# A minibinder against a DUF134 domain-containing protein

Target, from a DUF134 domain-containing protein: MAEPPEITVFKPVGVSMRHLRGVVIGLDGLEALRLVDAQGLSQEEAAQRMGVSRPTLCRILALARTQVAKALSQGFAIRIETDLPKVSHESSQIPT

Starting minibinder, 77 residues: SLLKVVRRALQLARNYDDETARRFIKQAEKFLKKAEEARGDEEKYRDYLARAASVALIFAVDMVREERRRRRERDDD

Structure prediction before any mutation:
Amino acid sequence: MAEPPEITVFKPVGVSMRHLRGVVIGLDGLEALRLVDAQGLSQEEAAQRMGVSRPTLCRILALARTQVAKALSQGFAIRIETDLPKVSHESSQIPT
Amino acid sequence: SLLKVVRRALQLARNYDDETARRFIKQAEKFLKKAEEARGDEEKYRDYLARAASVALIFAVDMVREERRRRRERDDD
Repeated sequence: MAEPPEITVFKPVGVSMRHLRGVVIGLDGLEALRLVDAQGLSQEEAAQRMGVSRPTLCRILALARTQVAKALSQGFAIRIETDLPKVSHESSQIPT
Repeated sequence: SLLKVVRRALQLARNYDDETARRFIKQAEKFLKKAEEARGDEEKYRDYLARAASVALIFAVDMVREERRRRRERDDD
């Protein structure tokens, strides 16, 4: 059985896929939102956790915040893009 | 509206009694309060709402991931 990525999509149920203007938030954007906005870390601390410079984290964060606000205020779908290279996460998940 | 989305997420989060929900409520209320204090400055108002909305998104993501984790743990070990 193929195991899809752990991904979350927020959209109105039953909305046709008539090419809804969706917003895709990358994993780095999601992580930045989690560390800074949800957990309250400073941008400097979050940058260290993500292995990027503080200016890079700042740009990632600003873009992610704008995308979320736009999508939610306009009723767009939000997709969390986990379409990274097919590297299975080496988590302690139960082996098949 | 964005404000309505955040407020609904707060109502739902109050039904949970775990660390993720408590963290979401604290951060979202902080940003909503800052947005209210920024009335008259539309750019600041929208910025603080965007931060509150981002917290709501993370809470929703974490709730879905927690639910999937519980389903996988039904199998012994």

The target site combined nonpolar side chains from helices (Leu30, Leu33, Ala38, Ala69, Leu72), a strand (Ile78) and a loop (Phe10) with the charges of Glu6, Arg34, Asp37 and Arg65. The binder met it mainly through helix 3, with smaller patches on helices 1 and 2. Each round altered the best design so far, called the parent, and was judged against it. All structures and outcomes here were computed, and none was checked by experiment.

## Gln27Lys

The calculation strongly disfavored Gln27Lys, in helix 2. The glutamine had hydrogen-bonded to the backbone of target Asp37 and rested against Ala38; with lysine, no reliable binding mode emerged. A longer, charged side chain probably could not reproduce the amide's fit.

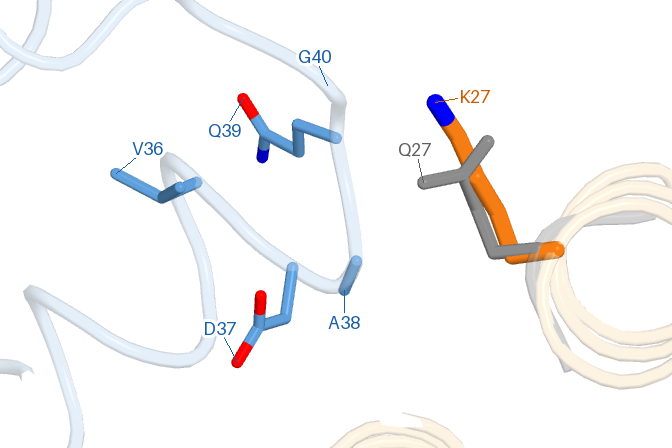
Gln27Lys beside target Asp37 and Ala38, with the old side chain in gray, the new one in orange and target residues in blue. Here and below, any dashes link polar atoms that lie close in one sampled model; the text goes by what most predictions agree on, which may be fewer bonds.

## Leu2Gly and Ala50Ser

Computed binding went down with Leu2Gly and Ala50Ser. In helix 1, Leu2 had covered target Ala69 and Leu72, whereas glycine only grazed Leu72. In helix 3, Ser50 stayed as marginal as the alanine had been. Binder Ala53 settled against target Leu72, apparently too little to replace the leucine, although neither substitution was tested alone.

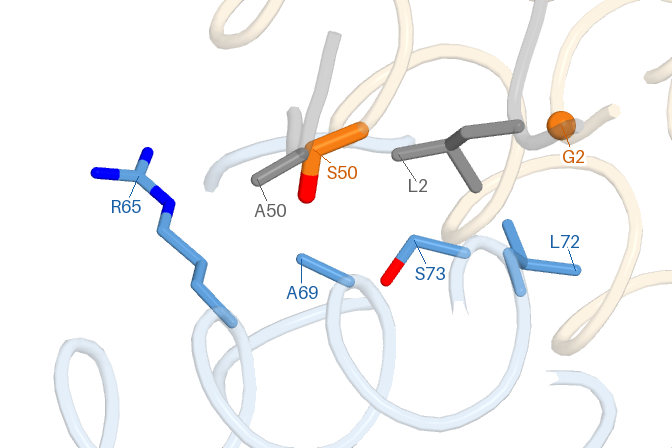
Leu2Gly and Ala50Ser with target Arg65, Ala69 and Leu72.

## Leu2Asn and Arg51Tyr

The variant carrying Leu2Asn and Arg51Tyr ranked far lower, and its placement was uncertain. Asparagine put a polar group where leucine had met nonpolar surface. In helix 3, tyrosine replaced an arginine that had lain against target Asp37 and Arg65, removing a likely attraction to the first and a possible repulsion from the second. Either substitution could have been responsible.

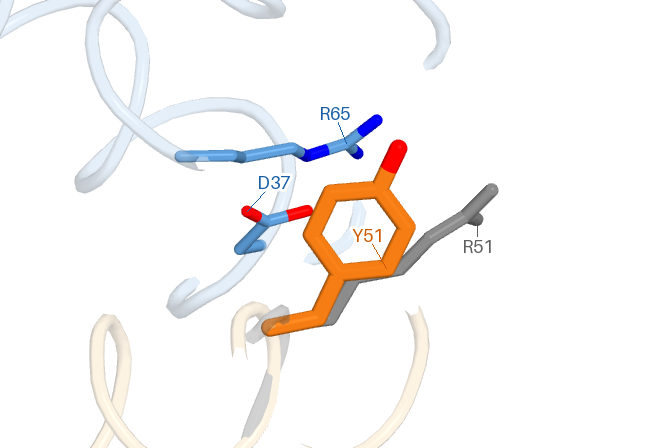
Arg51Tyr, overlaid on the parent's pose, with target Asp37 and Arg65.

## Gln27Glu and Asp62Tyr

Together, Gln27Glu and Asp62Tyr were predicted to be very harmful. No dependable complex was found. Glutamate cannot donate a hydrogen bond as glutamine can, and it brought negative charge toward target Asp37. Tyrosine, in helix 3, removed the carboxylate that had formed a salt bridge with target Arg34.

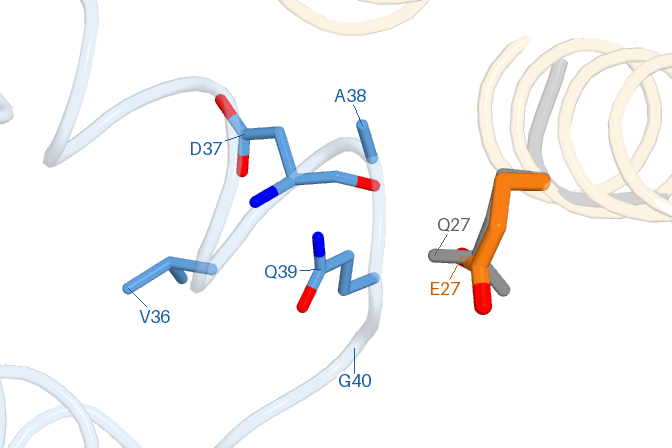
Gln27Glu, overlaid on the parent's pose, with target Asp37 and Ala38.

## Ala53Ile and Arg72Leu

Computed binding fell sharply with Ala53Ile and Arg72Leu, both in helix 3, and the interface could no longer be assigned. Ala53 had only brushed target Val68 and Leu72, but a branched isoleucine may have needed more room than was available. The second substitution removed the binder arginine that had paired with target Glu6.

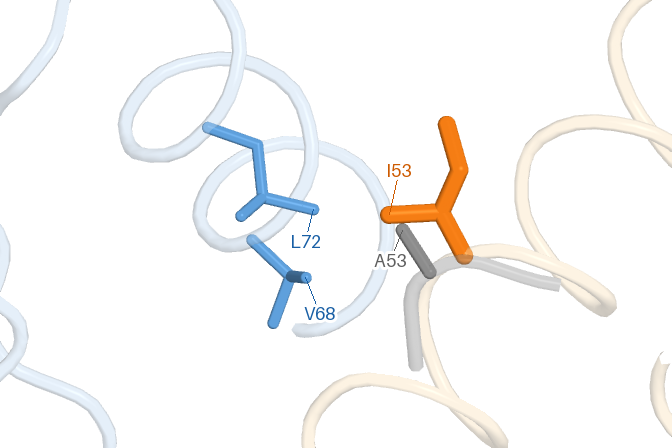
Ala53Ile with target Val68 and Leu72.

## Arg23Ile and Asp62Gln

Arg23Ile with Asp62Gln was expected to hurt badly, and left the binder's position unresolved. Arg23, in helix 2, had merely skimmed target Ala38 and Gln39, while Asp62 had been paired with target Arg34. Neutralizing that acid seemed the likelier cause, though this round could not separate the two.

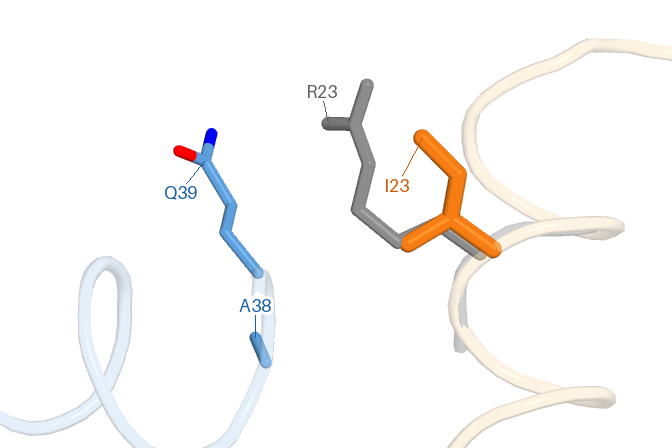
Arg23Ile with target Ala38 and Gln39.

## Arg23Thr

On its own, Arg23Thr was predicted to be harmless but no improvement, so the parent was kept. Threonine retained a faint contact with target Ala38, and the salt bridge from binder Arg68 to target Glu6 disappeared. Neither that bridge nor Arg23 appeared essential, which added to the suspicion on Asp62Gln.

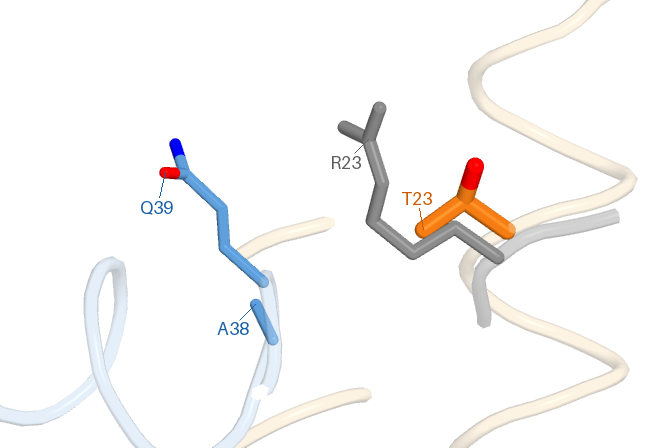
Arg23Thr with target Ala38 and Gln39.

## Ile58Val

Ile58Val, in helix 3, ranked about level with the parent and was not adopted. Isoleucine had contacted target Leu30, Leu33, Arg34 and Ala38. Valine, one carbon smaller but likewise branched and nonpolar, kept all except Leu30, suggesting that the extra reach was dispensable.

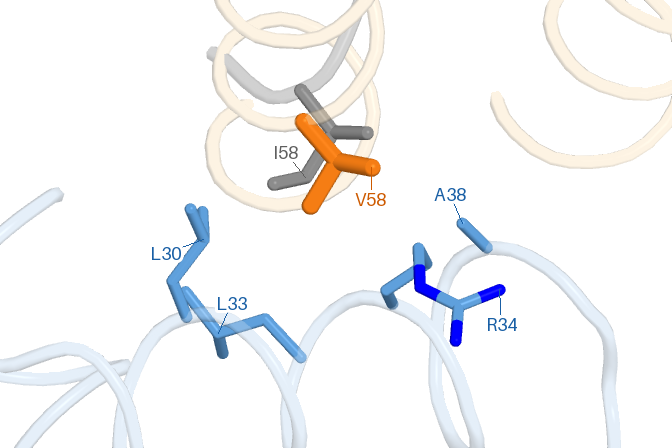
Ile58Val with target Leu30, Leu33, Arg34 and Ala38.

## Asp62Glu and Arg65Leu

The calculation disfavored Asp62Glu with Arg65Leu, in helix 3, and gave no trustworthy geometry. Both binder residues had been near target Arg34, the aspartate as a partner and the arginine as a like charge. Keeping the acid while removing that repulsion was not enough. Perhaps glutamate was too long, or the binder's arginine offered something leucine lacked.

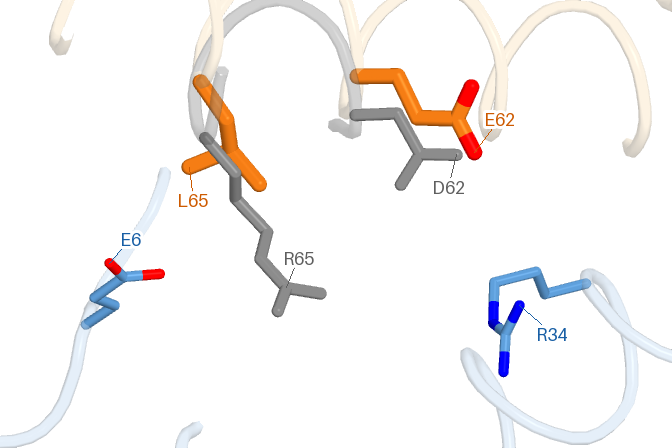
Asp62Glu and Arg65Leu with target Glu6 and Arg34.

## Ala50Val and Ser54Ala

Computed binding went up with Ala50Val and Ser54Ala, and this helix 3 variant became the parent. Val50 sat firmly against target Arg65 and Ala69, which alanine had scarcely reached. Ala54 kept serine's contact with target Leu33 and added Asp37. Further along, binder Val64 met target Ile7, while binder Arg68 lost its salt bridge to Glu6. Fuller nonpolar packing and alanine's preference for helices may both have contributed.

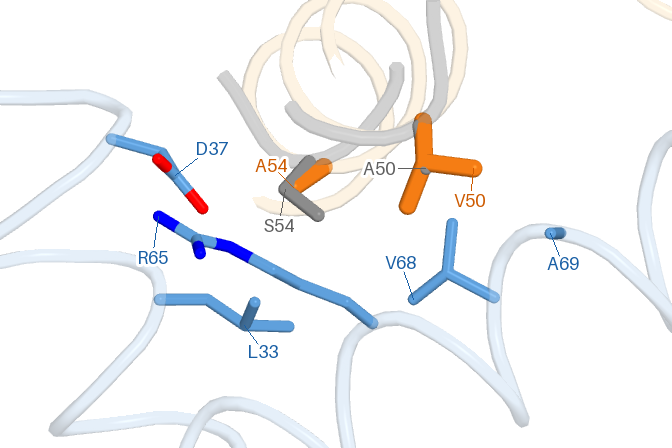
Ala50Val and Ser54Ala with target Leu33, Asp37, Arg65 and Ala69.

## Val5Ile

Val5Ile, in helix 1, ranked lower than the new parent. Isoleucine touched target Leu72 as valine had, but the binder shifted. Its Arg68 regained the bridge to target Glu6, while its Ala54 left target Asp37 and its Val64 and Arg65 left target Ile7. The added bulk seemed to disturb packing well beyond its own position.

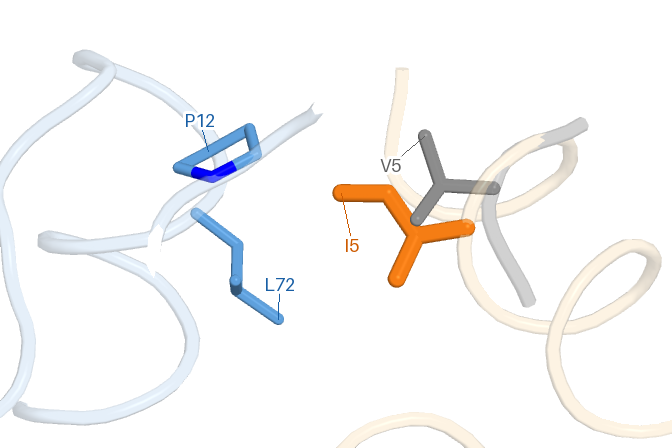
Val5Ile with target Pro12 and Leu72, the parent overlaid on the new pose.

## Arg51Glu and Arg68Ser

Arg51Glu and Arg68Ser, in helix 3, were heavily disfavored, and no credible complex remained. Glutamate might have suited target Arg65, but it would also have faced the negative Asp37. Serine shortened a side chain that had hydrogen-bonded to the backbone of target Glu6. Their separate costs were unknown.

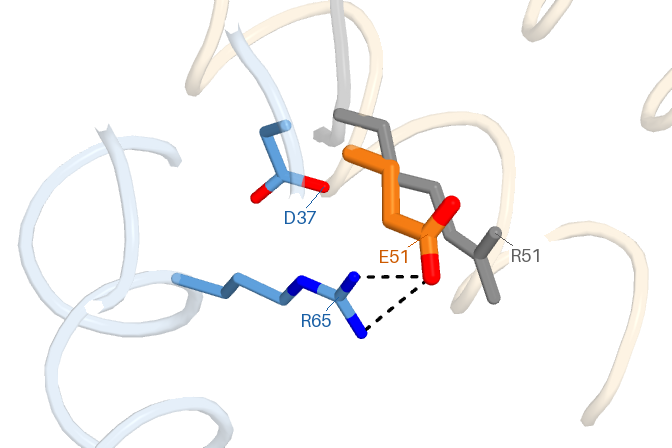
Arg51Glu with target Asp37 and Arg65.

## Gln27Leu

A large drop in computed binding followed Gln27Leu, and the binder could not be placed reliably. Leucine might still have lain against target Ala38, but its side chain could not hydrogen-bond to the Asp37 backbone. Taken with the lysine result, this pointed to a specific need for the amide.

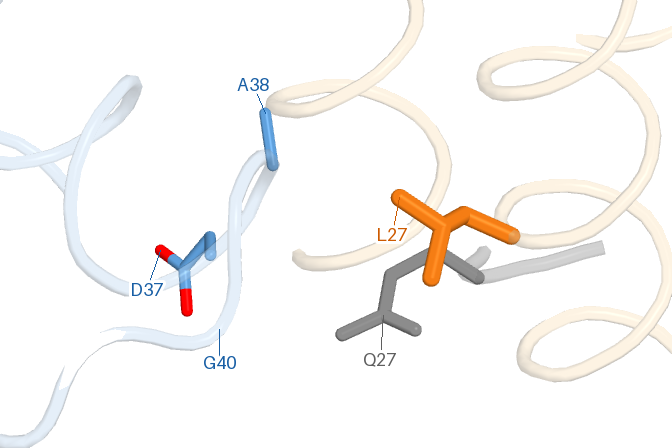
Gln27Leu with target Asp37, Ala38 and Gly40.

## Val5Ile and Ala53Gly

Combining Val5Ile with Ala53Gly was expected to hurt. Ile5 still met target Leu72, and Gly53, like alanine, hardly reached target Val68 and Leu72. Elsewhere, binder Arg65 parted from target Ile7, and binder Arg68 lost its hydrogen bond to Glu6. Glycine, which tends to loosen helices, did not rescue the isoleucine.

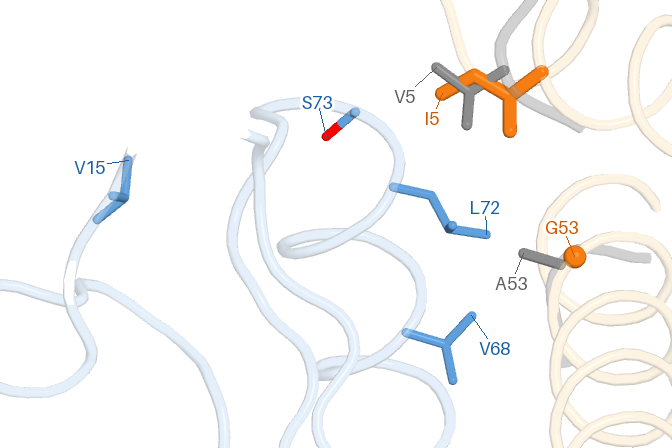
Val5Ile and Ala53Gly with target Val15, Val68 and Leu72.

## Asp18Ser

Asp18Ser was predicted to be helpful and was carried forward. This loop position made no persistent contact with the target as either aspartate or serine, so the contacts did not explain the gain.

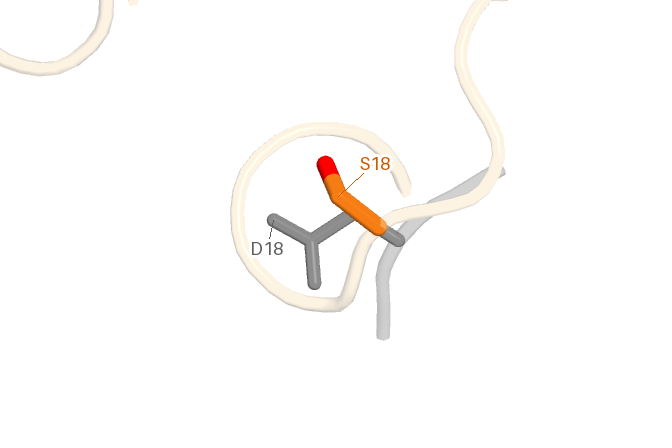
Asp18Ser, the parent overlaid on the new pose, with no target residue near enough to draw.

## Ala9Gln and Ile58Val

The calculation favored Ala9Gln with Ile58Val, and both were kept. In helix 1, Gln9 reached the ring of target Phe10, where alanine had made no lasting contact. Val58 again gave up target Leu30, while binder Val55 gained target Ala38 and binder Arg68 gained Pro5. Since Ile58Val had been neutral in an earlier parent, Gln9 was a plausible source of the benefit, but it was never tested alone.

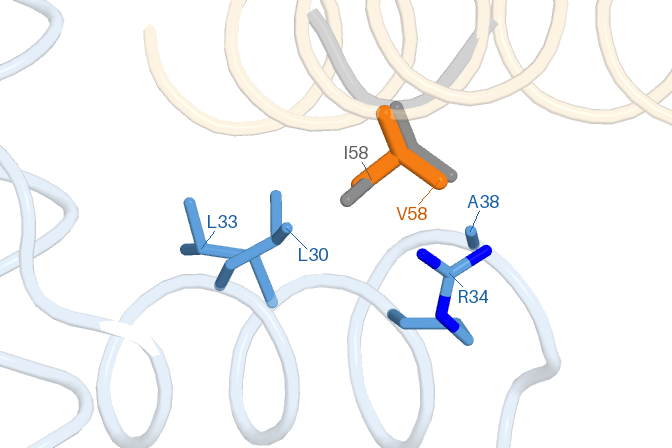
Ile58Val with target Leu30, Leu33, Arg34 and Ala38.

## The resulting design

The best design overall: SLLKVVRRQLQLARNYDSETARRFIKQAEKFLKKAEEARGDEEKYRDYLVRAAAVALVFAVDMVREERRRRRERDDD

It carried Ala9Gln, Asp18Ser, Ala50Val, Ser54Ala and Ile58Val, ranked far above the starting design, and had a confidently predicted interface.

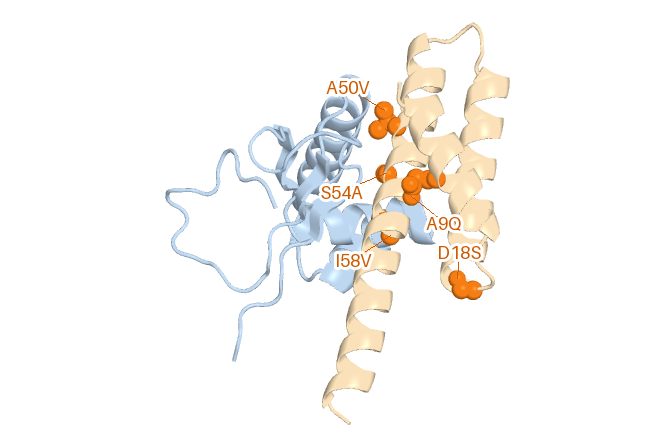
The whole final complex, with the target in pale blue, the binder in pale orange and the substituted side chains as orange spheres.

## What the predictions favored

The predictions favored a largely nonpolar face on binder helix 3: Val50, Ala54, Val55 and Val58 against the target's helices, and Leu57, Ala60, Val61 and Val64 toward its strands and Phe10. Position 58 accepted valine or isoleucine. On helix 1, Leu2 and Val5 covered target Leu72, and Gln9 reached target Phe10.

Among the binder's polar residues, the clearest preference was for Gln27, hydrogen-bonded to the backbone of target Asp37. Asp62 opposite target Arg34, and Arg51 beside target Asp37, also appeared worth keeping, although that evidence came only from paired substitutions.

The changes to avoid, by these predictions, were a charged or purely nonpolar residue at binder position 27 and the bulkier isoleucine at position 5. Less certainly, they also argued against glycine or asparagine at position 2, and against either enlarging or removing the methyl group of Ala53.